Target, a CARD domain-containing protein: MDQRARSYLLQNRQALESDIKTSYIMDHMIADDTLTVMEEEKVKAQTTQKERAAMLLKLIIAKDNYAYISFYNALQQEGYKDLAALLQDGLPIISPSNKNNSEDGITSYG

Starting nanobody (VHH): QVQLQESGGGLVQAGGSLRLSCAASGSTISGKIVGWYRQAPGKQREFVAISWKVVIFYAGSVKGRFTISRDNAKNTVYLQMNSLEPEDTAVYYCNVATRYDEYWGQGTQVTVSA

The two are predicted to dock like this:
């Protein structure tokens, strides 16, 4: 996950952990293959709502840019408008810098 | 595997409009992240627009002027570009992504003259 995207999740961690209910968020993220059933089980094993939210965020932060976008989509779908707004400017770009440098560079023939 | 073909680029005067198209083949774009990126001479490729499910997001420099859309029946992504400025001059790239795969088109040149 891009450093900017990770920073937005970390800076807003307390708001996310205190406010989200994880079960419907996870349903969206399982449907798009961002979370596994085993990861969902890890989240559900936590005792409190805050602990479940913290575990979910820990799993998301360890993933790729797609996971950030999937989580943002799930927040919007479940009506977490204020939380989604906190994350909007952290939406990552899908690897365009790697594509810019590798496809048509002077060193591309070899 | 998705194959992407951009079209609709060209030369336009400042204040004009263009509509870019990105025709996808090999698989549907439905349910996938679609996006537009651009690269001006001597600059890094930059984000322009993304669409996925209810998520629609634009770069600040194009917000209010550009609109991303799609037509599922034609398996095609669009970028409507209005109020074009010389600073919009770039090669524009279509991008389609899932969690596992990412695909790029070859790009289409947009040139905005003063």

The site combined a helical face of the target, including D32, Y66, I69, Y72, N73 and Q76, with loops carrying T34, D64 and the stretch from L91 to P96. The binder's CDR2 lay across the helices, its CDR3 reached toward T34 and D64, and its framework met the target's I93, I94 and P96. Numbering runs sequentially along each chain and follows no antibody scheme. All structures and outcomes here were computed, and none was measured.

## Design 1: I50F

I50F, in CDR2, was predicted to stabilize the complex greatly. Isoleucine had made no steady contact, whereas phenylalanine reached the target's I69. As the binder shifted, its W52 met target Y66 and its V55 met target L91. The larger ring probably filled a hydrophobic gap, and the change was carried forward.

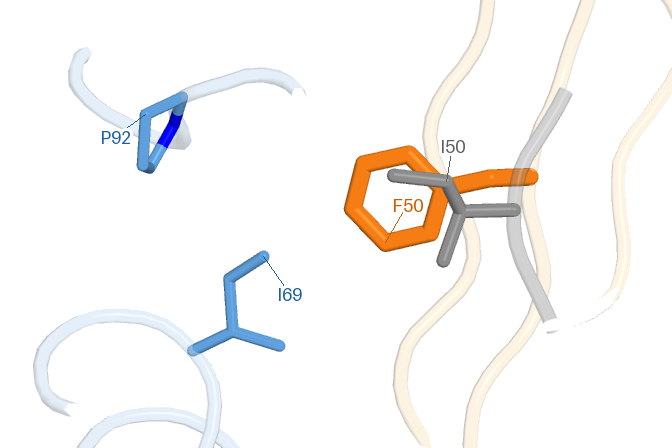
I50F near target I69 and P92, with the old side chain gray, the new one orange and target residues blue. In every panel, a dashed line is a polar contact in that particular model; the discussion ignores those that don't recur across predictions.

## Design 2: V54Q/R99F/E102Y/Y103V

V54Q/R99F/E102Y/Y103V ranked far worse than the best design so far, and the binder could not be placed reliably. In CDR2, V54 had rested against target N73, Q76 and Q77, while R99 in CDR3 had formed a salt bridge with target D64. Phenylalanine cannot supply that charge, though no single change could be blamed.

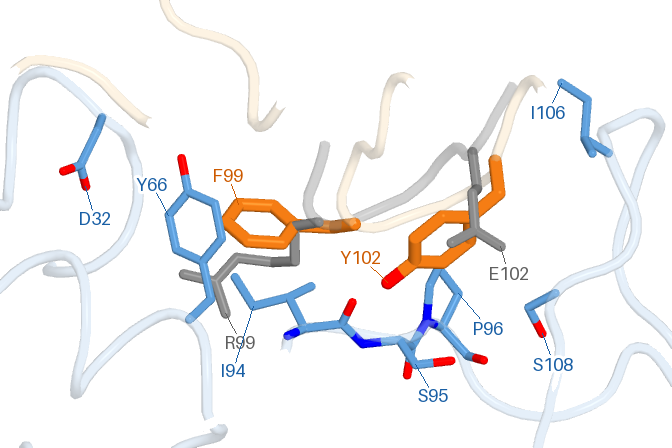
E102Y and R99F, laid onto the earlier pose, with target D32, Y66, I94 and P96.

## Design 3: K53A

K53A was predicted to be deleterious. This CDR2 lysine had paired with the target's acidic D32 and leaned on N73, while alanine only grazed target N73 and Q77. New framework contacts with the target's I94 and P96 apparently did not compensate.

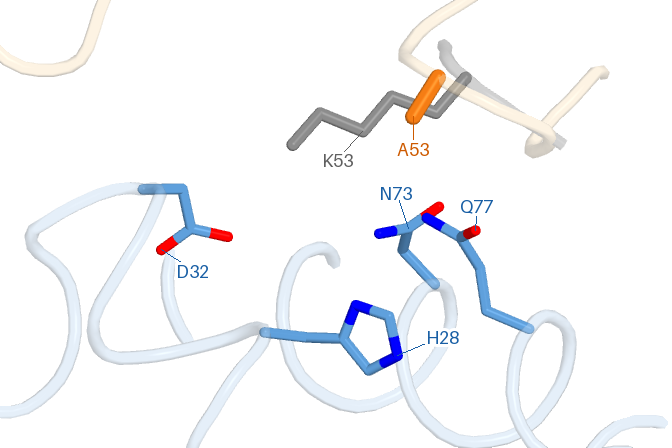
K53A beside target D32, N73 and Q77.

## Design 4: V55L

With V55L in CDR2, the design scored below the best so far. Leucine kept valine's contacts with target Y72 and N73 but traded I69 and L91 for Q76. The binder's neighbouring V54 also lost its backbone hydrogen bond to target N73, suggesting that the extra bulk displaced the loop.

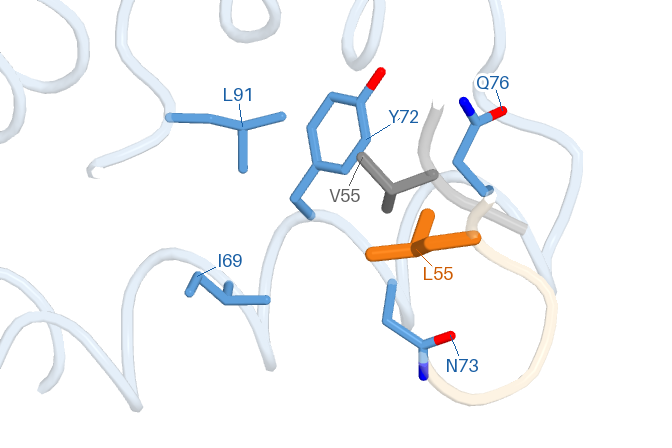
V55L among target I69, Y72, N73, Q76 and L91.

## Design 5: E102D

The CDR3 change E102D was predicted to be neutral and was not kept. The shorter acid largely withdrew from the target's P96, but the binder's W104 moved against that proline, perhaps offsetting the loss.

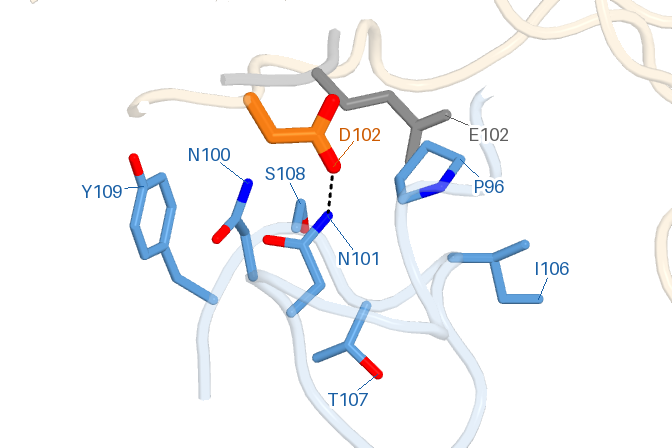
E102D near target P96, I106 and S108.

## Design 6: W52L/V54L/V55L/Y103W

W52L/V54L/V55L/Y103W was predicted to destabilize the complex severely, leaving no trustworthy pose. It removed the CDR2 tryptophan that had spanned target D32, Y66, I69, S70 and N73. It also repeated the unfavorable V55L, so the ring's share of the loss remained unclear.

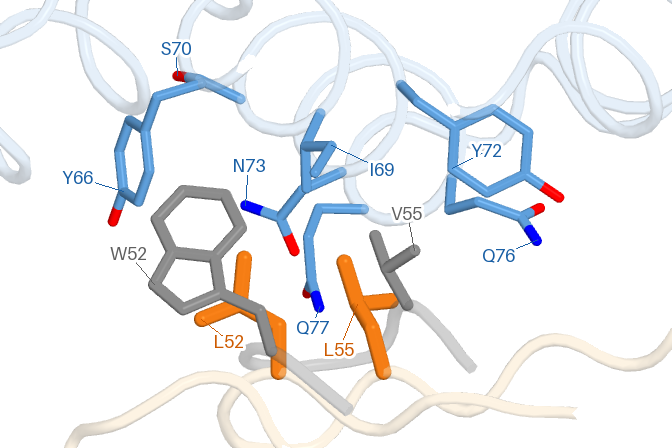
V55L and W52L with target Y66, I69, Y72 and N73.

## Design 7: K53Y

K53Y ranked worse than the best design so far. Tyrosine still touched target D32 and N73 but could not form lysine's salt bridge. The binder's I33 also left target I94, and its W52 left target N73, so the cost may have come from the charge, the shifted pose or both.

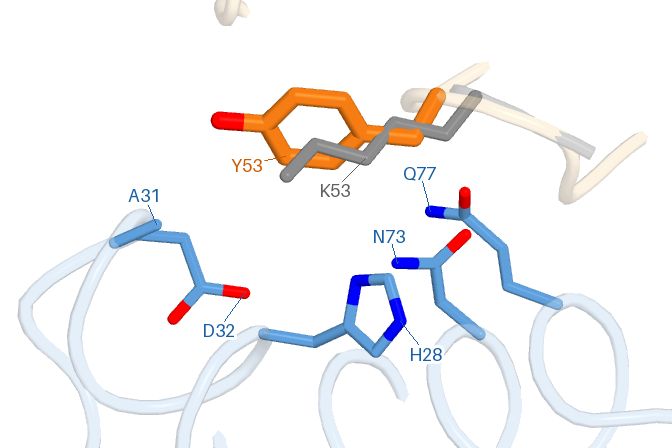
K53Y beside target H28, D32 and N73.

## Design 8: F50I/W52F/K53H/F57N

The CDR2 combination F50I/W52F/K53H/F57N scored below the best design so far. Binder I50 scarcely reached target I69, F52 retained only target D32 and N73, and H53 lacked the salt bridge. Binder N57 still touched target L91. Thinner packing on the helices was a plausible cause, and undoing I50F was already expected to be costly.

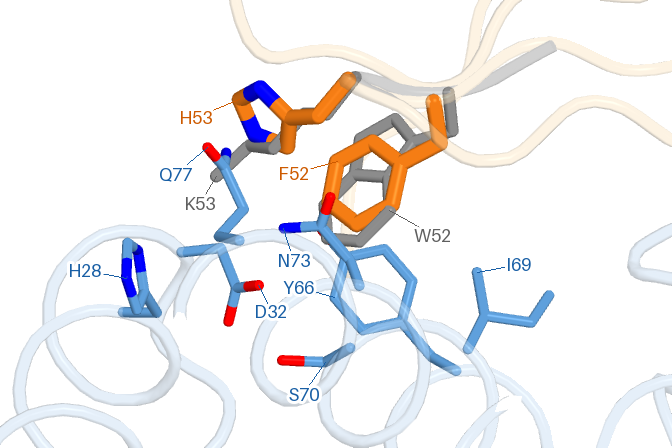
W52F and K53H with target D32, Y66, I69 and N73.

## Design 9: F50N

F50N was predicted to be strongly deleterious. Asparagine lost the contact with target I69 and merely brushed I94, while the binder's W52 slipped off target N73. A small polar amide seemed a poor match for this hydrophobic patch.

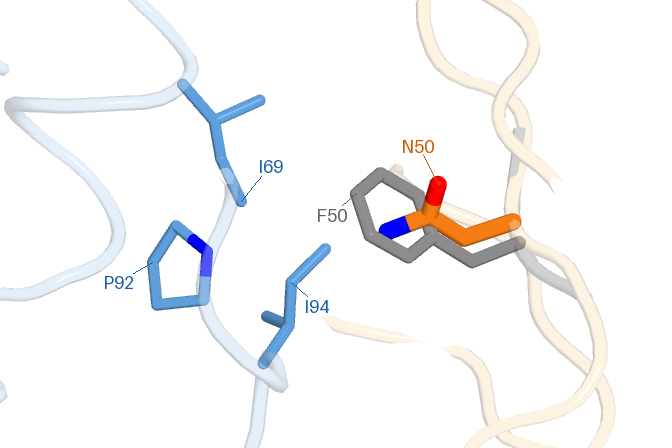
F50N near target I69, P92 and I94.

## Design 10: R99H

R99H, in CDR3, ranked worse. Histidine preserved the hydrogen bond to target T34 and the contact with Y66, and added a hydrogen bond to the target's D32 backbone. However, the salt bridge to target D64 disappeared, and binder V55 left target L91. The charge pair may have been worth more than the added contacts.

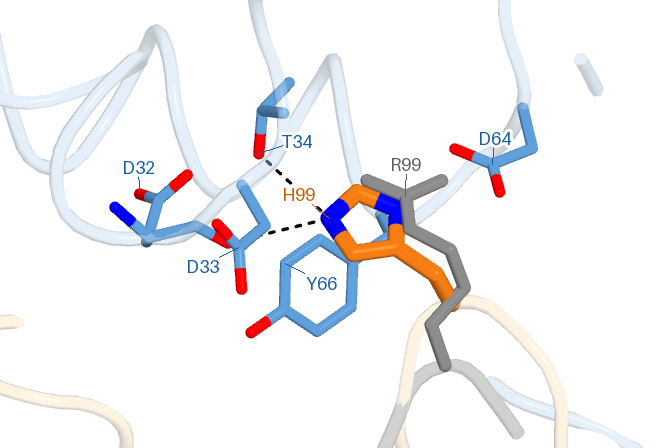
R99H among target D32, T34, D64 and Y66.

## Design 11: F50R/W52N/E102Y/Y103F

F50R/W52N/E102Y/Y103F scored far below the best design so far and gave no dependable binding geometry. The CDR2 rings that had covered target I69 became charged or polar. That probably hurt, although the accompanying CDR3 changes could not be judged separately.

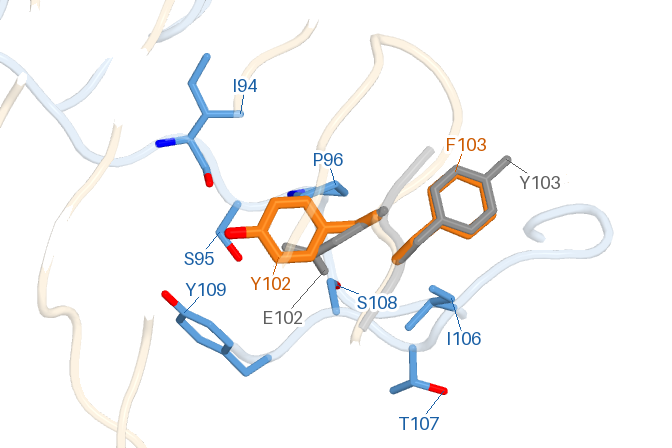
E102Y and Y103F, laid onto the earlier pose, with target I94, S95 and P96.

## Design 12: F50L

F50L was predicted to destabilize the complex. Leucine lost target I69 and only skimmed I94, and binder V55 parted from target L91. The penalty was milder than with asparagine, suggesting that hydrophobicity helped here but that the ring's reach mattered too.

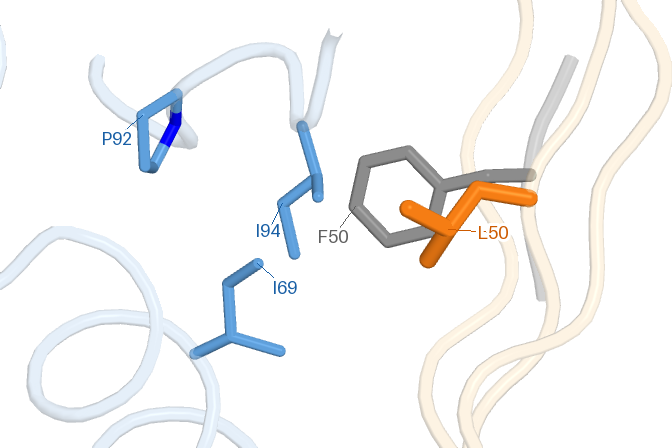
F50L near target I69, P92 and I94.

## Design 13: T28S/F50I/W52F/K53F

Together, T28S/F50I/W52F/K53F ranked worse. Position 28 in CDR1 made no steady contact before or after. In CDR2, I50 hardly met target I69, F52 gave up target Y66 and S70, and F53 lacked the salt bridge to target D32. As in design 8, the return to I50 confounded any reading of the other changes.

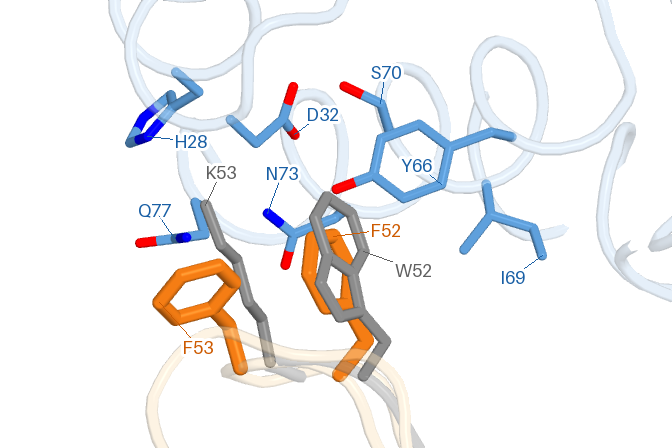
W52F and K53F with target D32, Y66, I69 and N73.

## Design 14: I33T

I33T, in CDR1, scored about level with the best design so far and was not carried forward. Isoleucine had touched target Y66 and I94, while threonine only brushed Y66. Binder F50 and Y37 engaged target I94 instead, possibly balancing that loss along with the loss of K53's salt bridge and W52's contact with target Y66.

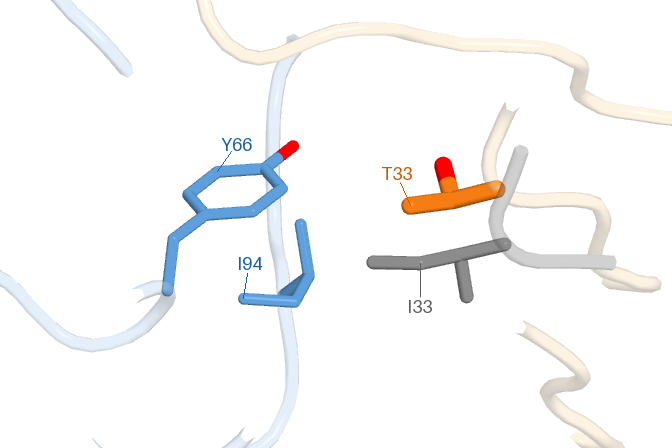
I33T beside target Y66 and I94.

## Design 15: W52V/K53T/V55N/Y103V

W52V/K53T/V55N/Y103V was predicted to be highly deleterious, and no reliable pose emerged. CDR2 lost its broad tryptophan, its partner for target D32 and its valine against target I69 and L91 all at once. Any of these could have contributed, whereas binder Y103 had made no steady contact.

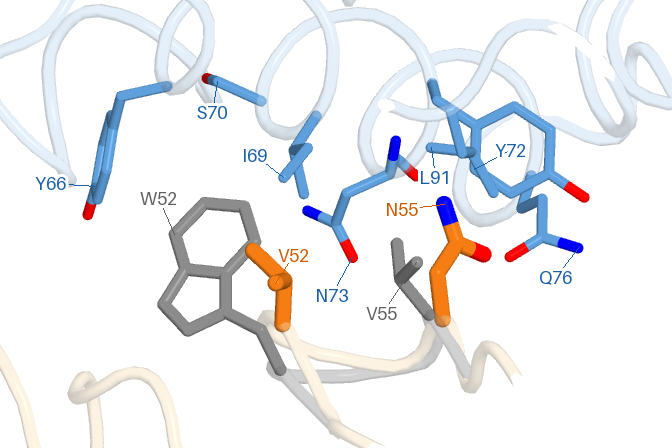
V55N and W52V, laid onto the earlier pose, with target Y66, I69, N73 and L91.

## Design 16: W52N

On its own, W52N ranked far worse. The binder's placement became too uncertain for new contacts to be read. Asparagine presumably could not replace the broad surface that tryptophan had laid across target Y66, I69 and their neighbours.

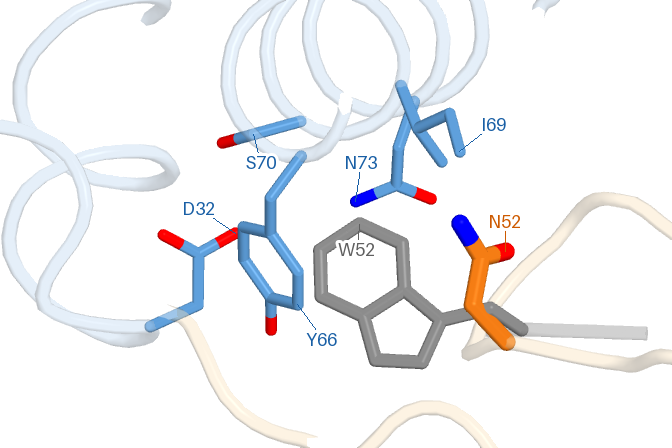
W52N with target D32, Y66, I69, S70 and N73.

## Design 17: W52F

On its own, W52F ranked better and was kept alongside F50. Phenylalanine let go of target S70 but retained D32, Y66, I69 and N73. In the shifted pose, binder R99 settled against target T34, though also near the like-charged K63, and binder V54 and V55 lost some packing. The contacts did not clearly explain the gain. Designs 8 and 13 had contained the same change, showing how a combination can hide a useful substitution.

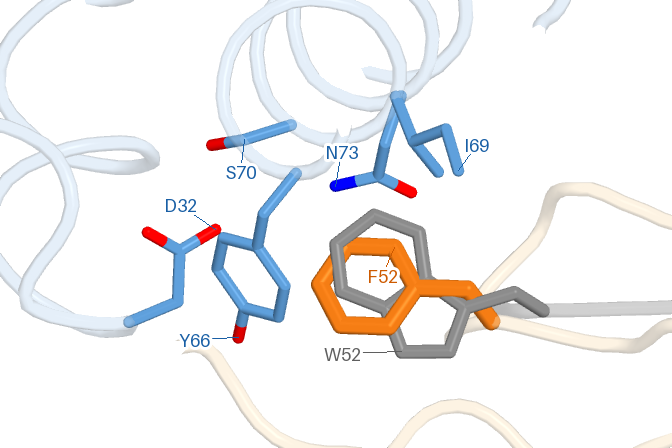
W52F with target D32, Y66, I69, S70 and N73.

## Design 18: V55T

V55T was predicted to be beneficial and was carried forward. Valine had simply rested against target Y72 and N73. Threonine stayed on Y72 and hydrogen-bonded to target N73 and Q76. It adds a hydroxyl at nearly valine's size, which probably suited these amides without the bulk of leucine.

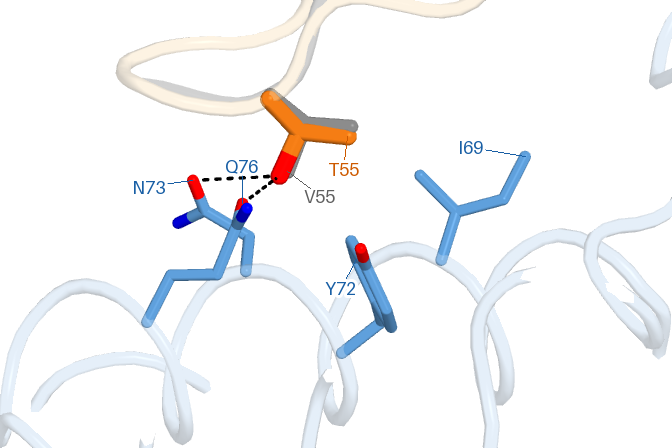
V55T among target I69, Y72, N73 and Q76.

## Design 19: K53H/F57R/D101S/E102Q

K53H/F57R/D101S/E102Q scored above the best design so far and was kept. In CDR2, R57 preserved phenylalanine's packing against target L91 and I93 and added a hydrogen bond to the L91 backbone. In CDR3, where E102 had made only glancing contacts, Q102 lay against target I94 and hydrogen-bonded to the S95 backbone. Binder H53 stayed on target N73 without lysine's salt bridge, and position 101 still made no steady contact. The new backbone bonds may have outweighed the lost charge pair, but none of these changes was tested alone.

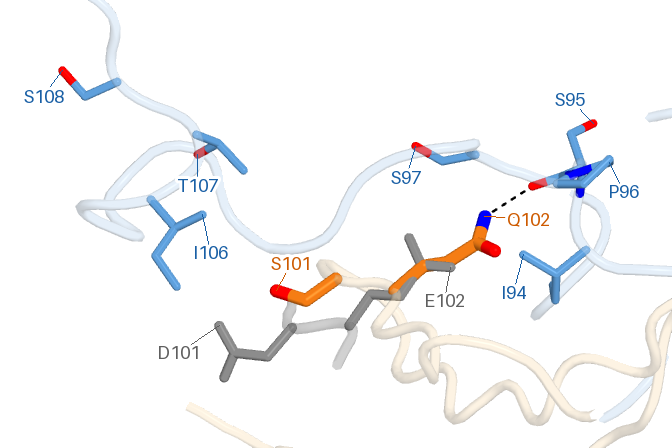
E102Q and D101S near target I94, S95 and P96.

## What this target wants from a binder

Design 19 was the best overall. It carried I50F/W52F/K53H/V55T/F57R/D101S/E102Q, ranked far better than the start and had a confidently predicted interface.

Final sequence: QVQLQESGGGLVQAGGSLRLSCAASGSTISGKIVGWYRQAPGKQREFVAFSFHVTIRYAGSVKGRFTISRDNAKNTVYLQMNSLEPEDTAVYYCNVATRYSQYWGQGTQVTVSA

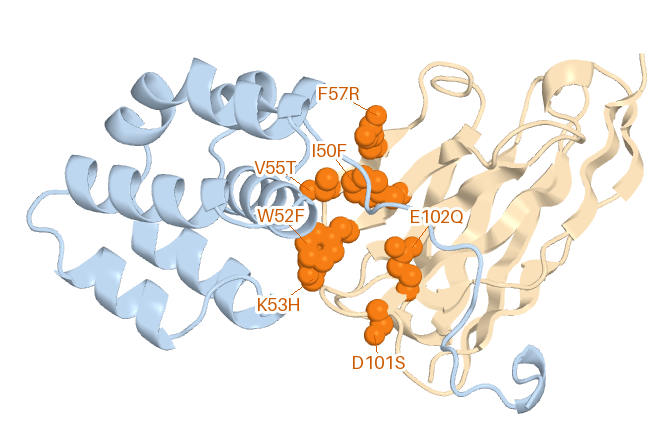
The whole final complex, with the target pale blue, the binder pale orange and side chains that differ from the start as orange spheres.

The predictions favored an aromatic core in CDR2, with phenylalanine at binder positions 50 and 52 covering the target's I69 and its surroundings. Beside it, they favored a compact threonine at 55 to bond with target N73 and Q76, and in CDR3 an arginine at 99 to pair with target D64. The target's L91 to P96 loop was held by framework Y37, F47 and W104, joined by R57 and Q102, whose long polar side chains reached its backbone but were supported only as part of a combination.

The predictions disfavored isoleucine, leucine or asparagine at binder position 50, asparagine at 52, leucine at 55 and histidine at 99. At 53, lysine ranked above alanine and tyrosine, although histidine was accommodated alongside other changes. Above all, they argued against giving up an aromatic ring at 52, since every design that did so lost a reliable predicted pose.